The target was an ArsR family transcriptional regulator from Halobacteria, possibly a single domain of it: MPTEIKRDGPENDDAYSDDAPLTHVFGESGKVKILSALLSERDHDLTISDIHKISGVARSTVYENIGELQEMGLVVKTRERGGSQMYQINTDNEIVDHISKVEELAFERLLELER

The starting binder was a nanobody, numbered here sequentially along its chain: QVQLQESGGGLVEAGGSLRLSCLGSGLDDDISRIGWFRQAPGKEREFVASIKLRSGYTNYADSVKGRFTISRDNAKNTVYLQMSSLKPEDTAVYYCAGLLSEFNKVWGQGTQVTVSS

Modelled complex:
């Protein structure tokens, strides 16, 4: 019996990959993709499963990287819900403010590039 | 194929309001963010506001915070820029734009906003 219905399959991950300006500055590491996903959903806290779906990063990679993001103060634990730990981008951290600005500028630059 | 078309520009007195529209076709394919930009005569084009289409998260340039609001109506495939408390300094051609992929982008043709004193 399947325990989960996948609604964010392969056909949904292209939007975040193609419009993830931070990856064009820093590369496509799991950490950068996780951070991009949390910034994209900054008004919400997310489970590991949510981060996996939004970032396209395997759950194991999310687990491997979320701790370091917390140590840097970029991500915070918010609450537990149904036994699942929730996480959110730390908008009180000045580093996050600057990363958000980098993302905005990268977006602007990508729009300016000639093809 | 995604195409963007702005409308709603015009002449307005200082302190007035206008709502710009960015009508798109195919917006919910590979575009995740729409931005508004403006260019005054003799100046470089500058960022005004953006909205992430899935989450609704918005960003604003400091010069427009508190006066402009960006929003989306999914049923109409339209992104709006509600401009209030307009100043002569807001006079510009306003463009909407988005990224389709790493190197593919779409720009509207622009709509003129003129704010008289």
């Amino acid at each position: 019996m399947p325990t989960e219905i996948k609604r964010d399959g392969p056909e949904n991950d292209d939007a975040y990959s193609d419009d993830a300006p931070l990856t064009h500055v820093f590369g496509e590491s799991g950490k950068v993709k996780i951070l991009s996903a949390l910034l994209s959903e900054r008004d919400h806290d997310l489970t590991i499963s949510d981060i996996h779906k939004i970032s396209g990063v395997a759950r194991s990679t999310v687990y491997e990287n979320i701790g370091e993001l917390q140590e840097m103060g970029l991500v915070v634990k918010t609450r537990e819900r149904g036994g699942s730990q929730m996480y959110q981008i730390n908008t009180d951290n000045e580093i996050v403010d600057h990363i958000s600005k980098v993302e905005e500028l990268a977006f602007e630059r990508l729009l300016e590039l000639e093809r | 194929q995604v195409q963007l078309q702005e409308s709603g520009g015009g002449l307005v007195e200082a302190g007035g309001s206008l709502r710009l529209s960015c009508l798109g076709s195919g917006l919910d394919d590979d575009i995740s963010r729409i931005g508004w930009f403006r260019q005054a005569p003799g100046k470089e084009r500058e960022f005004v506001a953006s909205i992430k289409l899935r989450s609704g998260y918005t960003n604003y340039a400091d010069s427009v915070k508190g006066r402009f609001t960006i929003s989306r109506d999914n049923a109409k495939n339209t992104v709006y820029l509600q401009m209030s408390s307009l100043k002569p300094e807001d006079t510009a051609v306003y463009y909407c734009a988005g990224l389709l992929s790493e190197f593919n982008k779409v720009w509207g043709q622009g709509t003129q906003v003129t704010v008289s004193s």

The site was largely helical and rich in acidic residues. The target's Phe107, Leu110 and Leu111 formed a hydrophobic patch, covered by the binder's Phe37, Ala97, Leu99 and Trp107. Beside it, the target's Glu103 paired with the binder's Arg33 and Lys52, while CDR2 reached the target's Ser40 and Arg42.

All structures and binding effects were computed rather than measured, and may be mistaken. Each mutant was made from, and compared with, the best design so far, called the template.

## Mutant 1: R54S

The R54S mutant looked like a step backward in predicted binding. In CDR2, Arg54 had only grazed the target's Asn12, Ala15 and Tyr16, yet with serine the complex could not be modelled reliably. Such faint contacts did not explain the loss.

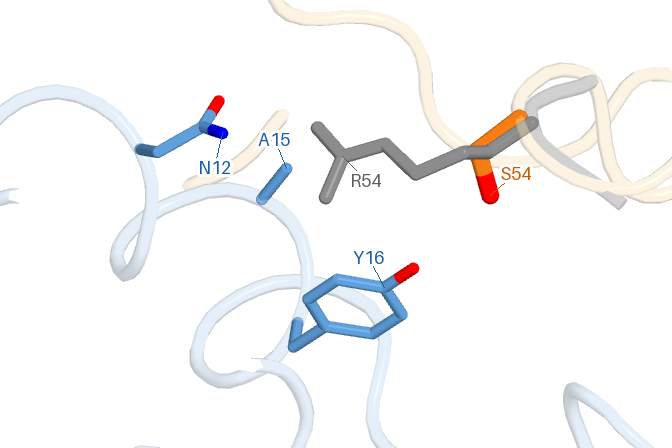
R54S overlaid on the template's pose near the target's Asn12, Ala15 and Tyr16, with the old side chain gray, the new one orange and target residues blue. Only one of the repeated predictions is pictured each time, with dashes for its possible hydrogen bonds; the text counts only contacts that most of the models share.

## Mutant 2: R54Y

R54Y probably made little difference to modelled binding. Tyrosine exchanged the arginine's glancing contacts for one with the target's Ile5, suggesting that a large uncharged residue could serve here at this stage. The template was retained.

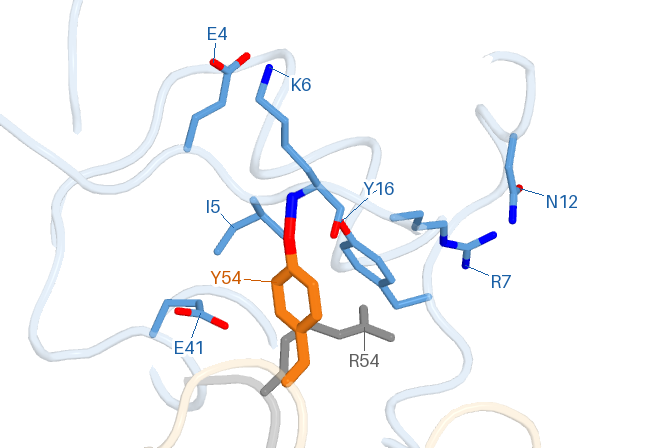
R54Y with the target's Ile5, Asn12, Tyr16 and Glu41.

## Mutant 3: G98F

For G98F, predicted affinity was lower than the template's. Gly98 of CDR3 had just brushed the target's Leu111, and the mutant found no dependable placement. A bulky ring may have crowded its surroundings or restricted the loop's backbone.

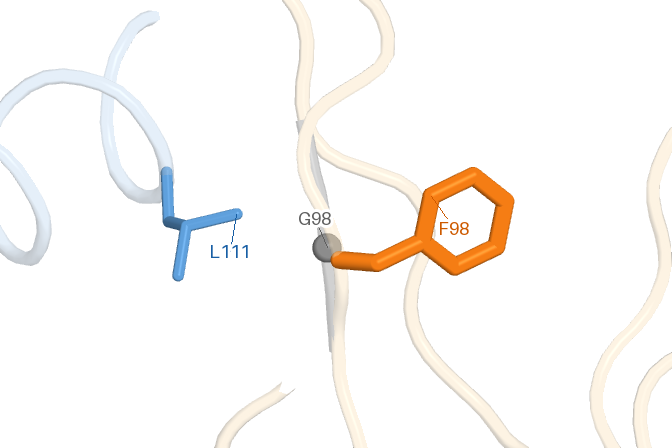
G98F overlaid on the template's pose beside the target's Leu111.

## Mutant 4: S32F+K52R+S101G

S32F+K52R+S101G looked like an improvement in the prediction and became the template. The binder shifted, and in CDR1 Phe32 lay against the target's Ser17 and Asp18, where serine had hydrogen-bonded to Asp19. Arg52 kept the lysine's contacts with the target's Ser40 and Glu103 and added a salt bridge to Asp18, while Gly101 gave up the serine's contact with that aspartate. Broader packing and further charge pairing were both plausible causes, but no replacement could be credited alone.

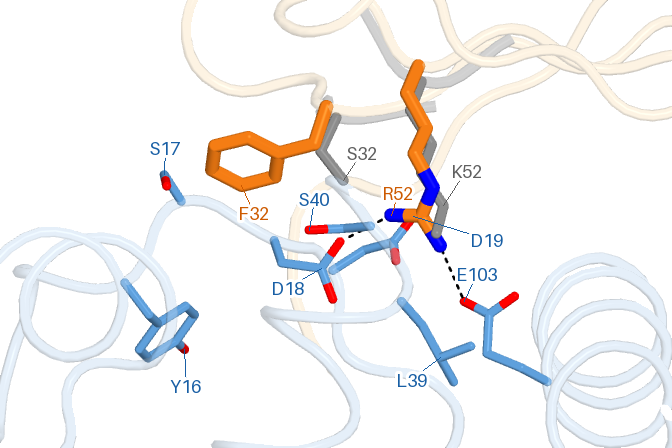
K52R and S32F with the target's Ser17, Asp18, Asp19, Ser40 and Glu103.

## Mutant 5: K105M

K105M was predicted to impair binding severely. Lys105 of CDR3 had rested on the target's Leu110 and Leu111 and hydrogen-bonded to the backbone of Leu110 and Leu113. Methionine, similar in length but without the amine, left the binding mode uncertain. It may have removed a polar anchor without supplying anything in return.

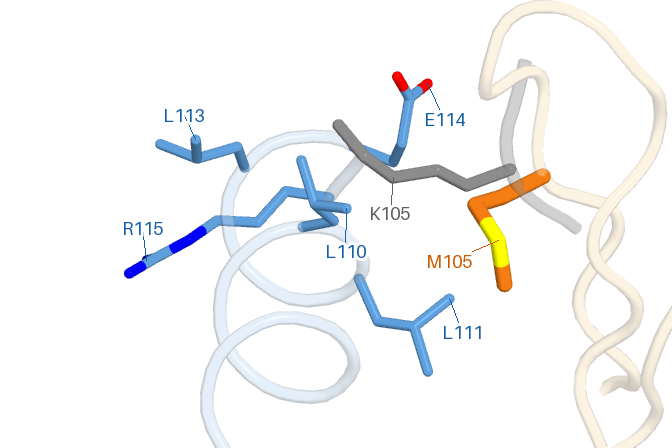
K105M with the target's Leu110, Leu111 and Leu113.

## Mutant 6: F32Y+I34V+L100G

The computed affinity of F32Y+I34V+L100G fell below the template's, and no trustworthy complex emerged. Of the replaced residues, only Phe32 had steadily touched the target, at Ser17 and Asp18. The added hydroxyl, altered internal packing at position 34 or a looser CDR3 could each have been responsible.

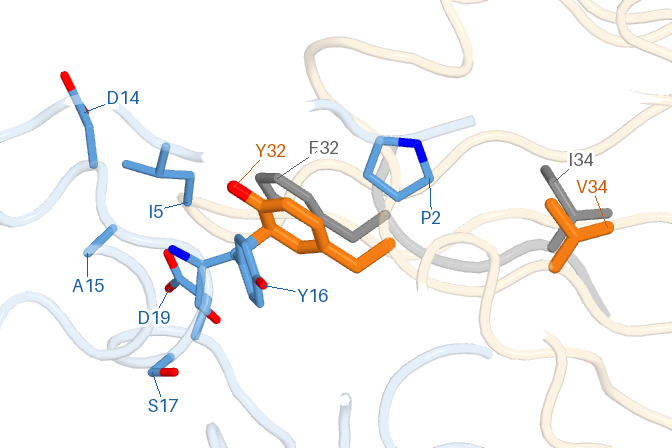
F32Y and I34V with the target's Tyr16, Ser17 and Asp19.

## Mutant 7: F32S+R54S+S55N

F32S+R54S+S55N looked like a long step backward, with no convincing modelled complex. It removed the ring lying against the target's Ser17 and Asp18 and replaced Ser55, which had hydrogen-bonded to the backbone of the target's Ser40. Arg54 had made no lasting contact, although serine there had already fared poorly. The effects could not be separated.

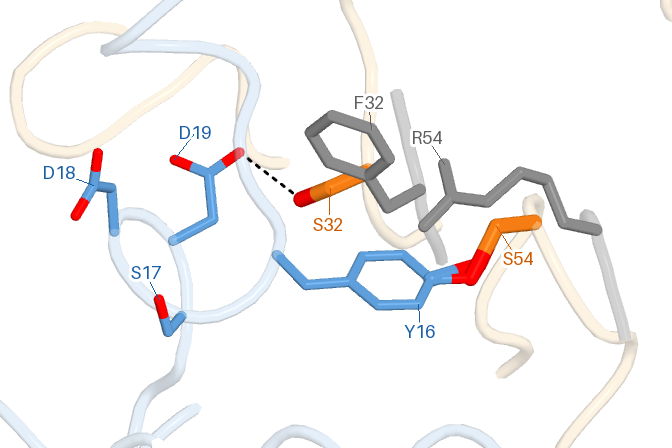
F32S and R54S with the target's Tyr16, Ser17, Asp18 and Asp19.

## Mutant 8: L99I

L99I probably weakened modelled binding greatly. Leu99 of CDR3 had nestled among the target's Asp19, Phe107, Leu110 and Leu111, whereas the isoleucine mutant could not be placed with confidence. Since isoleucine is similarly hydrophobic but branches nearer the backbone, the patch appeared to select for shape.

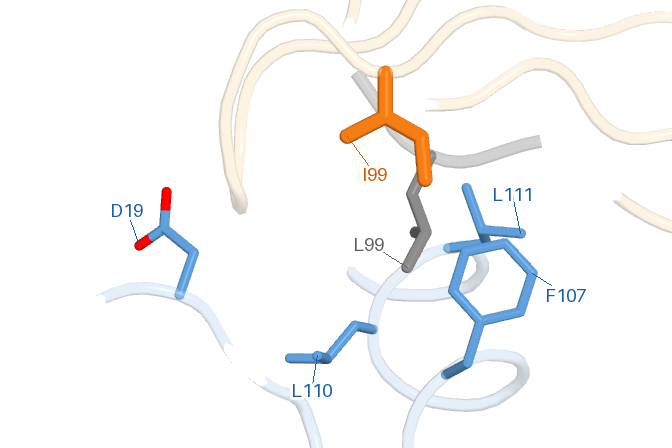
L99I with the target's Asp19, Phe107, Leu110 and Leu111.

## Mutant 9: F103Y

Predicted affinity was higher for F103Y, which became the template. Neither ring at this CDR3 position touched the target consistently, so local contacts did not explain the gain. The binder moved, bringing framework Phe37 against the target's Glu112 and letting Arg45 hydrogen-bond to the target backbone at Leu111 and Glu114. Hydrogen bonds from the binder's Asn59 to Glu104 and from its Lys105 to Leu113 were lost.

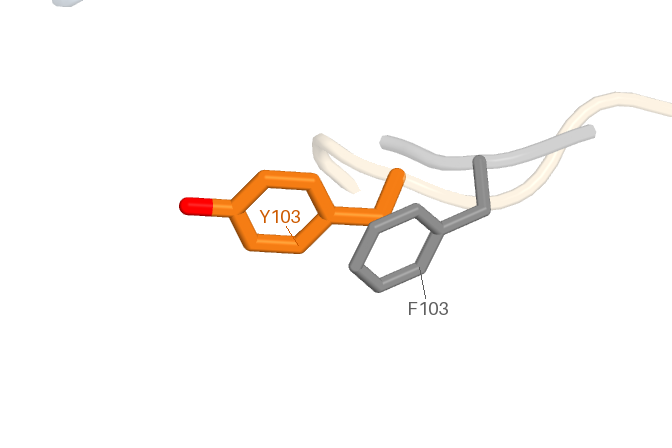
F103Y, with no target residue close enough to be drawn.

## Mutant 10: F32Y+R33K+R54V

F32Y+R33K+R54V appeared a major setback in the prediction, yielding no reliable arrangement. In the template, Phe32 had touched the target's Asp19, and Arg54 had paired with Glu41. Arg33 had lain against the target's Phe107 while bridging Asp19, Glu103 and Glu104. Lysine might not span those carboxylates as a guanidinium group can, and valine cannot form a salt bridge, but neither effect was isolated.

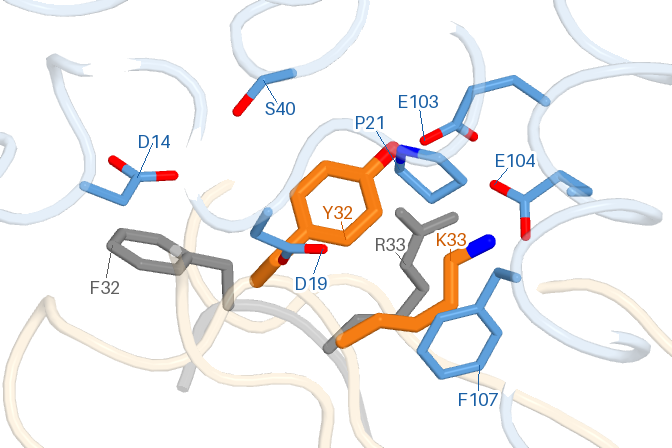
F32Y and R33K overlaid on the template's pose near the target's Asp19, Glu103, Glu104 and Phe107.

## Mutant 11: R54S

On this template, R54S was expected to impair binding sharply, and its position on the target was unresolved. Serine could not reproduce the salt bridge to the target's Glu41. That may have deepened the penalty, although serine had also been unfavorable before the bridge formed.

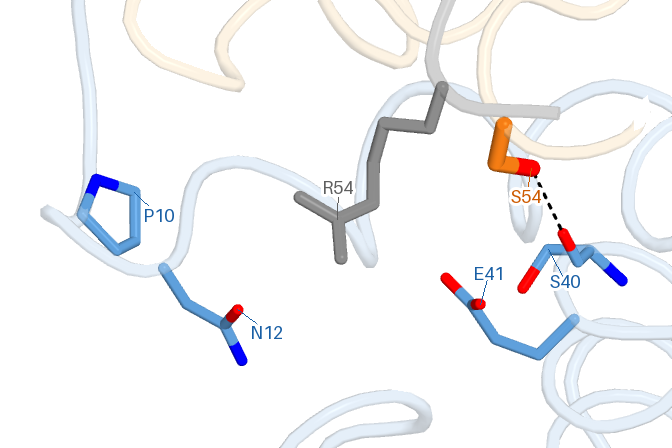
R54S with the target's Asn12, Ser40 and Glu41.

## Mutant 12: E102R

For E102R, computed affinity was far below the template's. Glu102 of CDR3 had sat near the target's Glu28, so reversing its charge might have relieved repulsion, yet no credible complex resulted. Charge alone did not account for this, and arginine may have been too large.

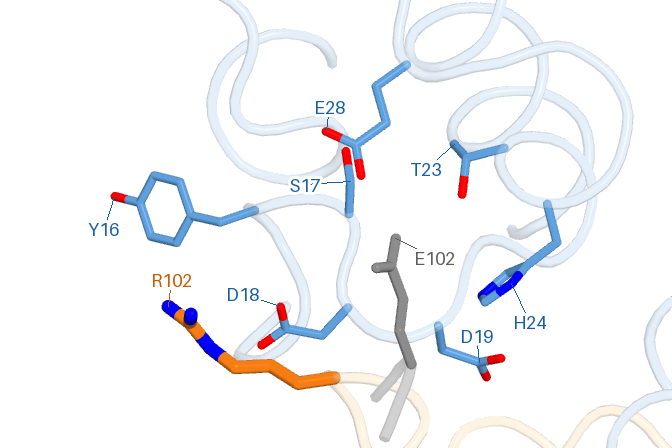
E102R overlaid on the template's pose near the target's Asp19, His24 and Glu28.

## Mutant 13: F32L

The F32L mutant looked much worse in predicted binding and had no well-defined placement. Phe32 had lain against the target's Asp19. Leucine preserved hydrophobicity, so the broad, flat shape of the ring seemed to matter.

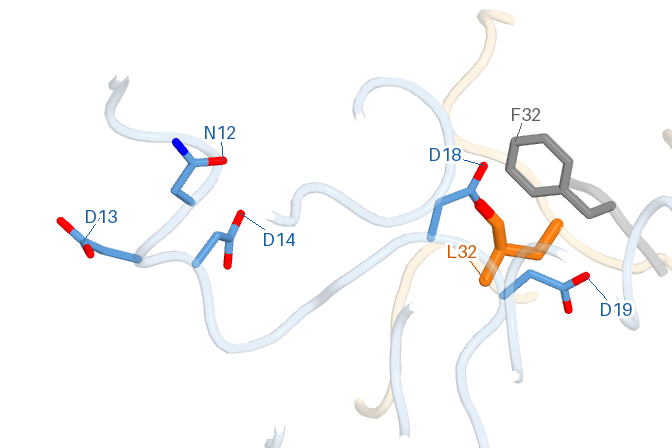
F32L with the target's Asp14, Asp18 and Asp19.

## Mutant 14: E102H

E102H probably impaired modelled binding. It removed the like-charge pairing with the target's Glu28, but the binder settled differently, with His102 against the target's Tyr16 and Ile54. The binder's Phe32 and Arg33 lost the target's Asp19, and its Ala97 lost Leu111. The new contacts apparently did not compensate.

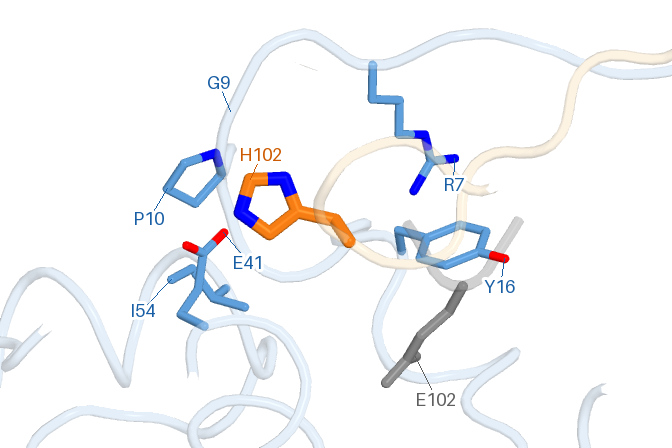
E102H, with the template overlaid on the new pose, near the target's Tyr16, Glu41 and Ile54.

## Mutant 15: R52F

Predicted affinity was far higher for R52F, and it became the template. In CDR2, Arg52 had formed salt bridges with the target's Glu103 and Glu104, whereas phenylalanine lay against Tyr16 and Ser40. As the binder shifted, its Phe32 also met Tyr16, Phe37 moved from Glu112 to Glu108, and Ser55 regained the Ser40 backbone; Phe32 and Arg33 both released Asp19. Aromatic packing around the target's Tyr16 was plausibly worth more than the salt bridges, which must compete with water.

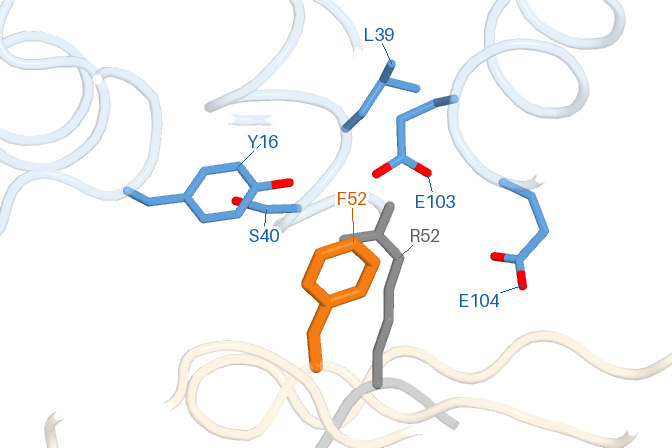
R52F with the target's Tyr16, Ser40, Glu103 and Glu104.

## Mutant 16: R33K+A97K+E102V

R33K+A97K+E102V looked like a severe loss in the prediction, which gave no secure binding mode. Arg33 had engaged the target's Glu103 and Phe107, Ala97 had touched Leu111, and Glu102 had hydrogen-bonded through its backbone to Asp19 despite their like charges. Placing lysine against the hydrophobic patch was a likely cost, though the other replacements may have contributed.

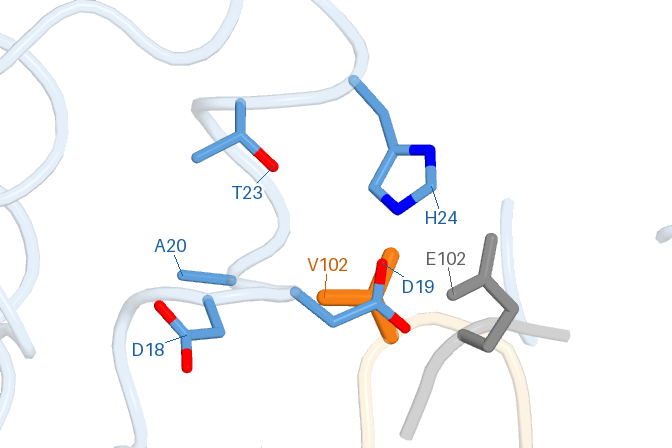
E102V overlaid on the template's pose near the target's Asp19, Ala20 and His24.

## Mutant 17: G101P+E102G+K105P

G101P+E102G+K105P was predicted to improve binding and became the template. Pro101, like the glycine before it, only skimmed the target's Asp19, while Gly102 kept the backbone hydrogen bond to that residue without the repelling charge. Pro105 retained the lysine's contact with the target's Leu111 and added Arg115. The binder's Tyr103 now lay against the target's Asp19 and hydrogen-bonded to the backbone of Ala20 and His24. Together, the replacements may have shaped CDR3 to present this tyrosine.

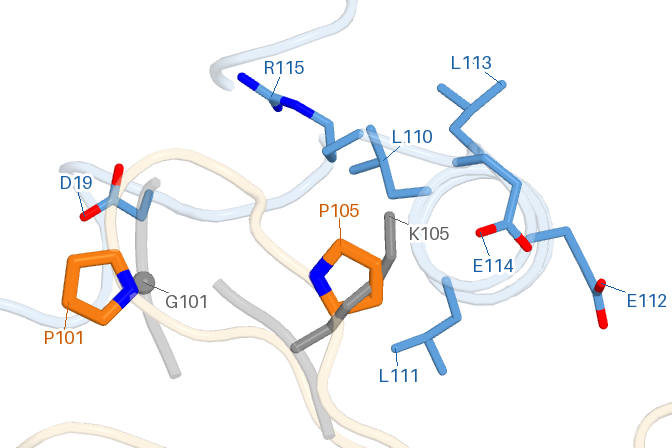
K105P and G101P with the target's Asp19, Leu111 and Arg115.

## Mutant 18: S55Y

For S55Y, expected affinity was much lower than the template's. Tyrosine kept the serine's contact with the target's Glu41 but lost the hydrogen bond to the Ser40 backbone, even as the binder's Tyr103 gained contact with Ala20. This CDR2 position seemed to need a hydroxyl on a short side chain.

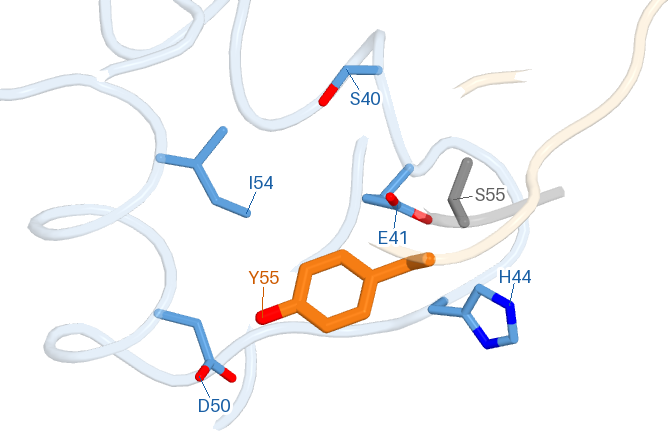
S55Y with the target's Ser40, Glu41 and Ile54.

## The final design and the site's preferences

The best design was mutant 17, which differed from the start by S32F+K52F+S101P+E102G+F103Y+K105P and was predicted to bind far better, through a confidently modelled interface: QVQLQESGGGLVEAGGSLRLSCLGSGLDDDIFRIGWFRQAPGKEREFVASIFLRSGYTNYADSVKGRFTISRDNAKNTVYLQMSSLKPEDTAVYYCAGLLPGYNPVWGQGTQVTVSS

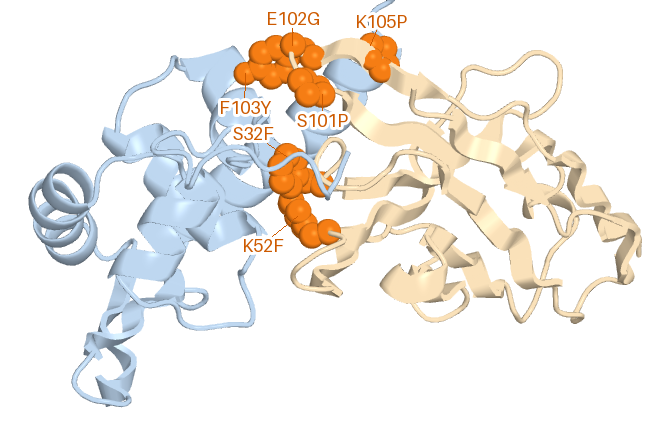
The whole final complex, with the target pale blue, the binder pale orange and the side chains that differ from the start as orange spheres.

The predictions favored close nonpolar coverage of the target's Phe107, Leu110 and Leu111, with leucine at binder position 99, supported by Phe37, Ala97 and Trp107. They also favored phenylalanine at binder positions 32 and 52, against the target's Tyr16. Around these contacts, the preferred design used Arg33, Arg45 and Arg54 to pair with the target's Glu103, Glu112 and Glu41, respectively, and a small Ser55 to reach the Ser40 backbone. In CDR3, Tyr103 was favored, as was the combination of Pro101, Gly102 and Pro105, with which it reached the target's Ala20 and His24.

The predictions disfavored bulky replacements at binder positions 55, 98 and 102, serine at 54, methionine at 105, and even the conservative L99I and F32L. Although the site was acidic, they did not reward positive charge everywhere, and precise shape often seemed to count for more.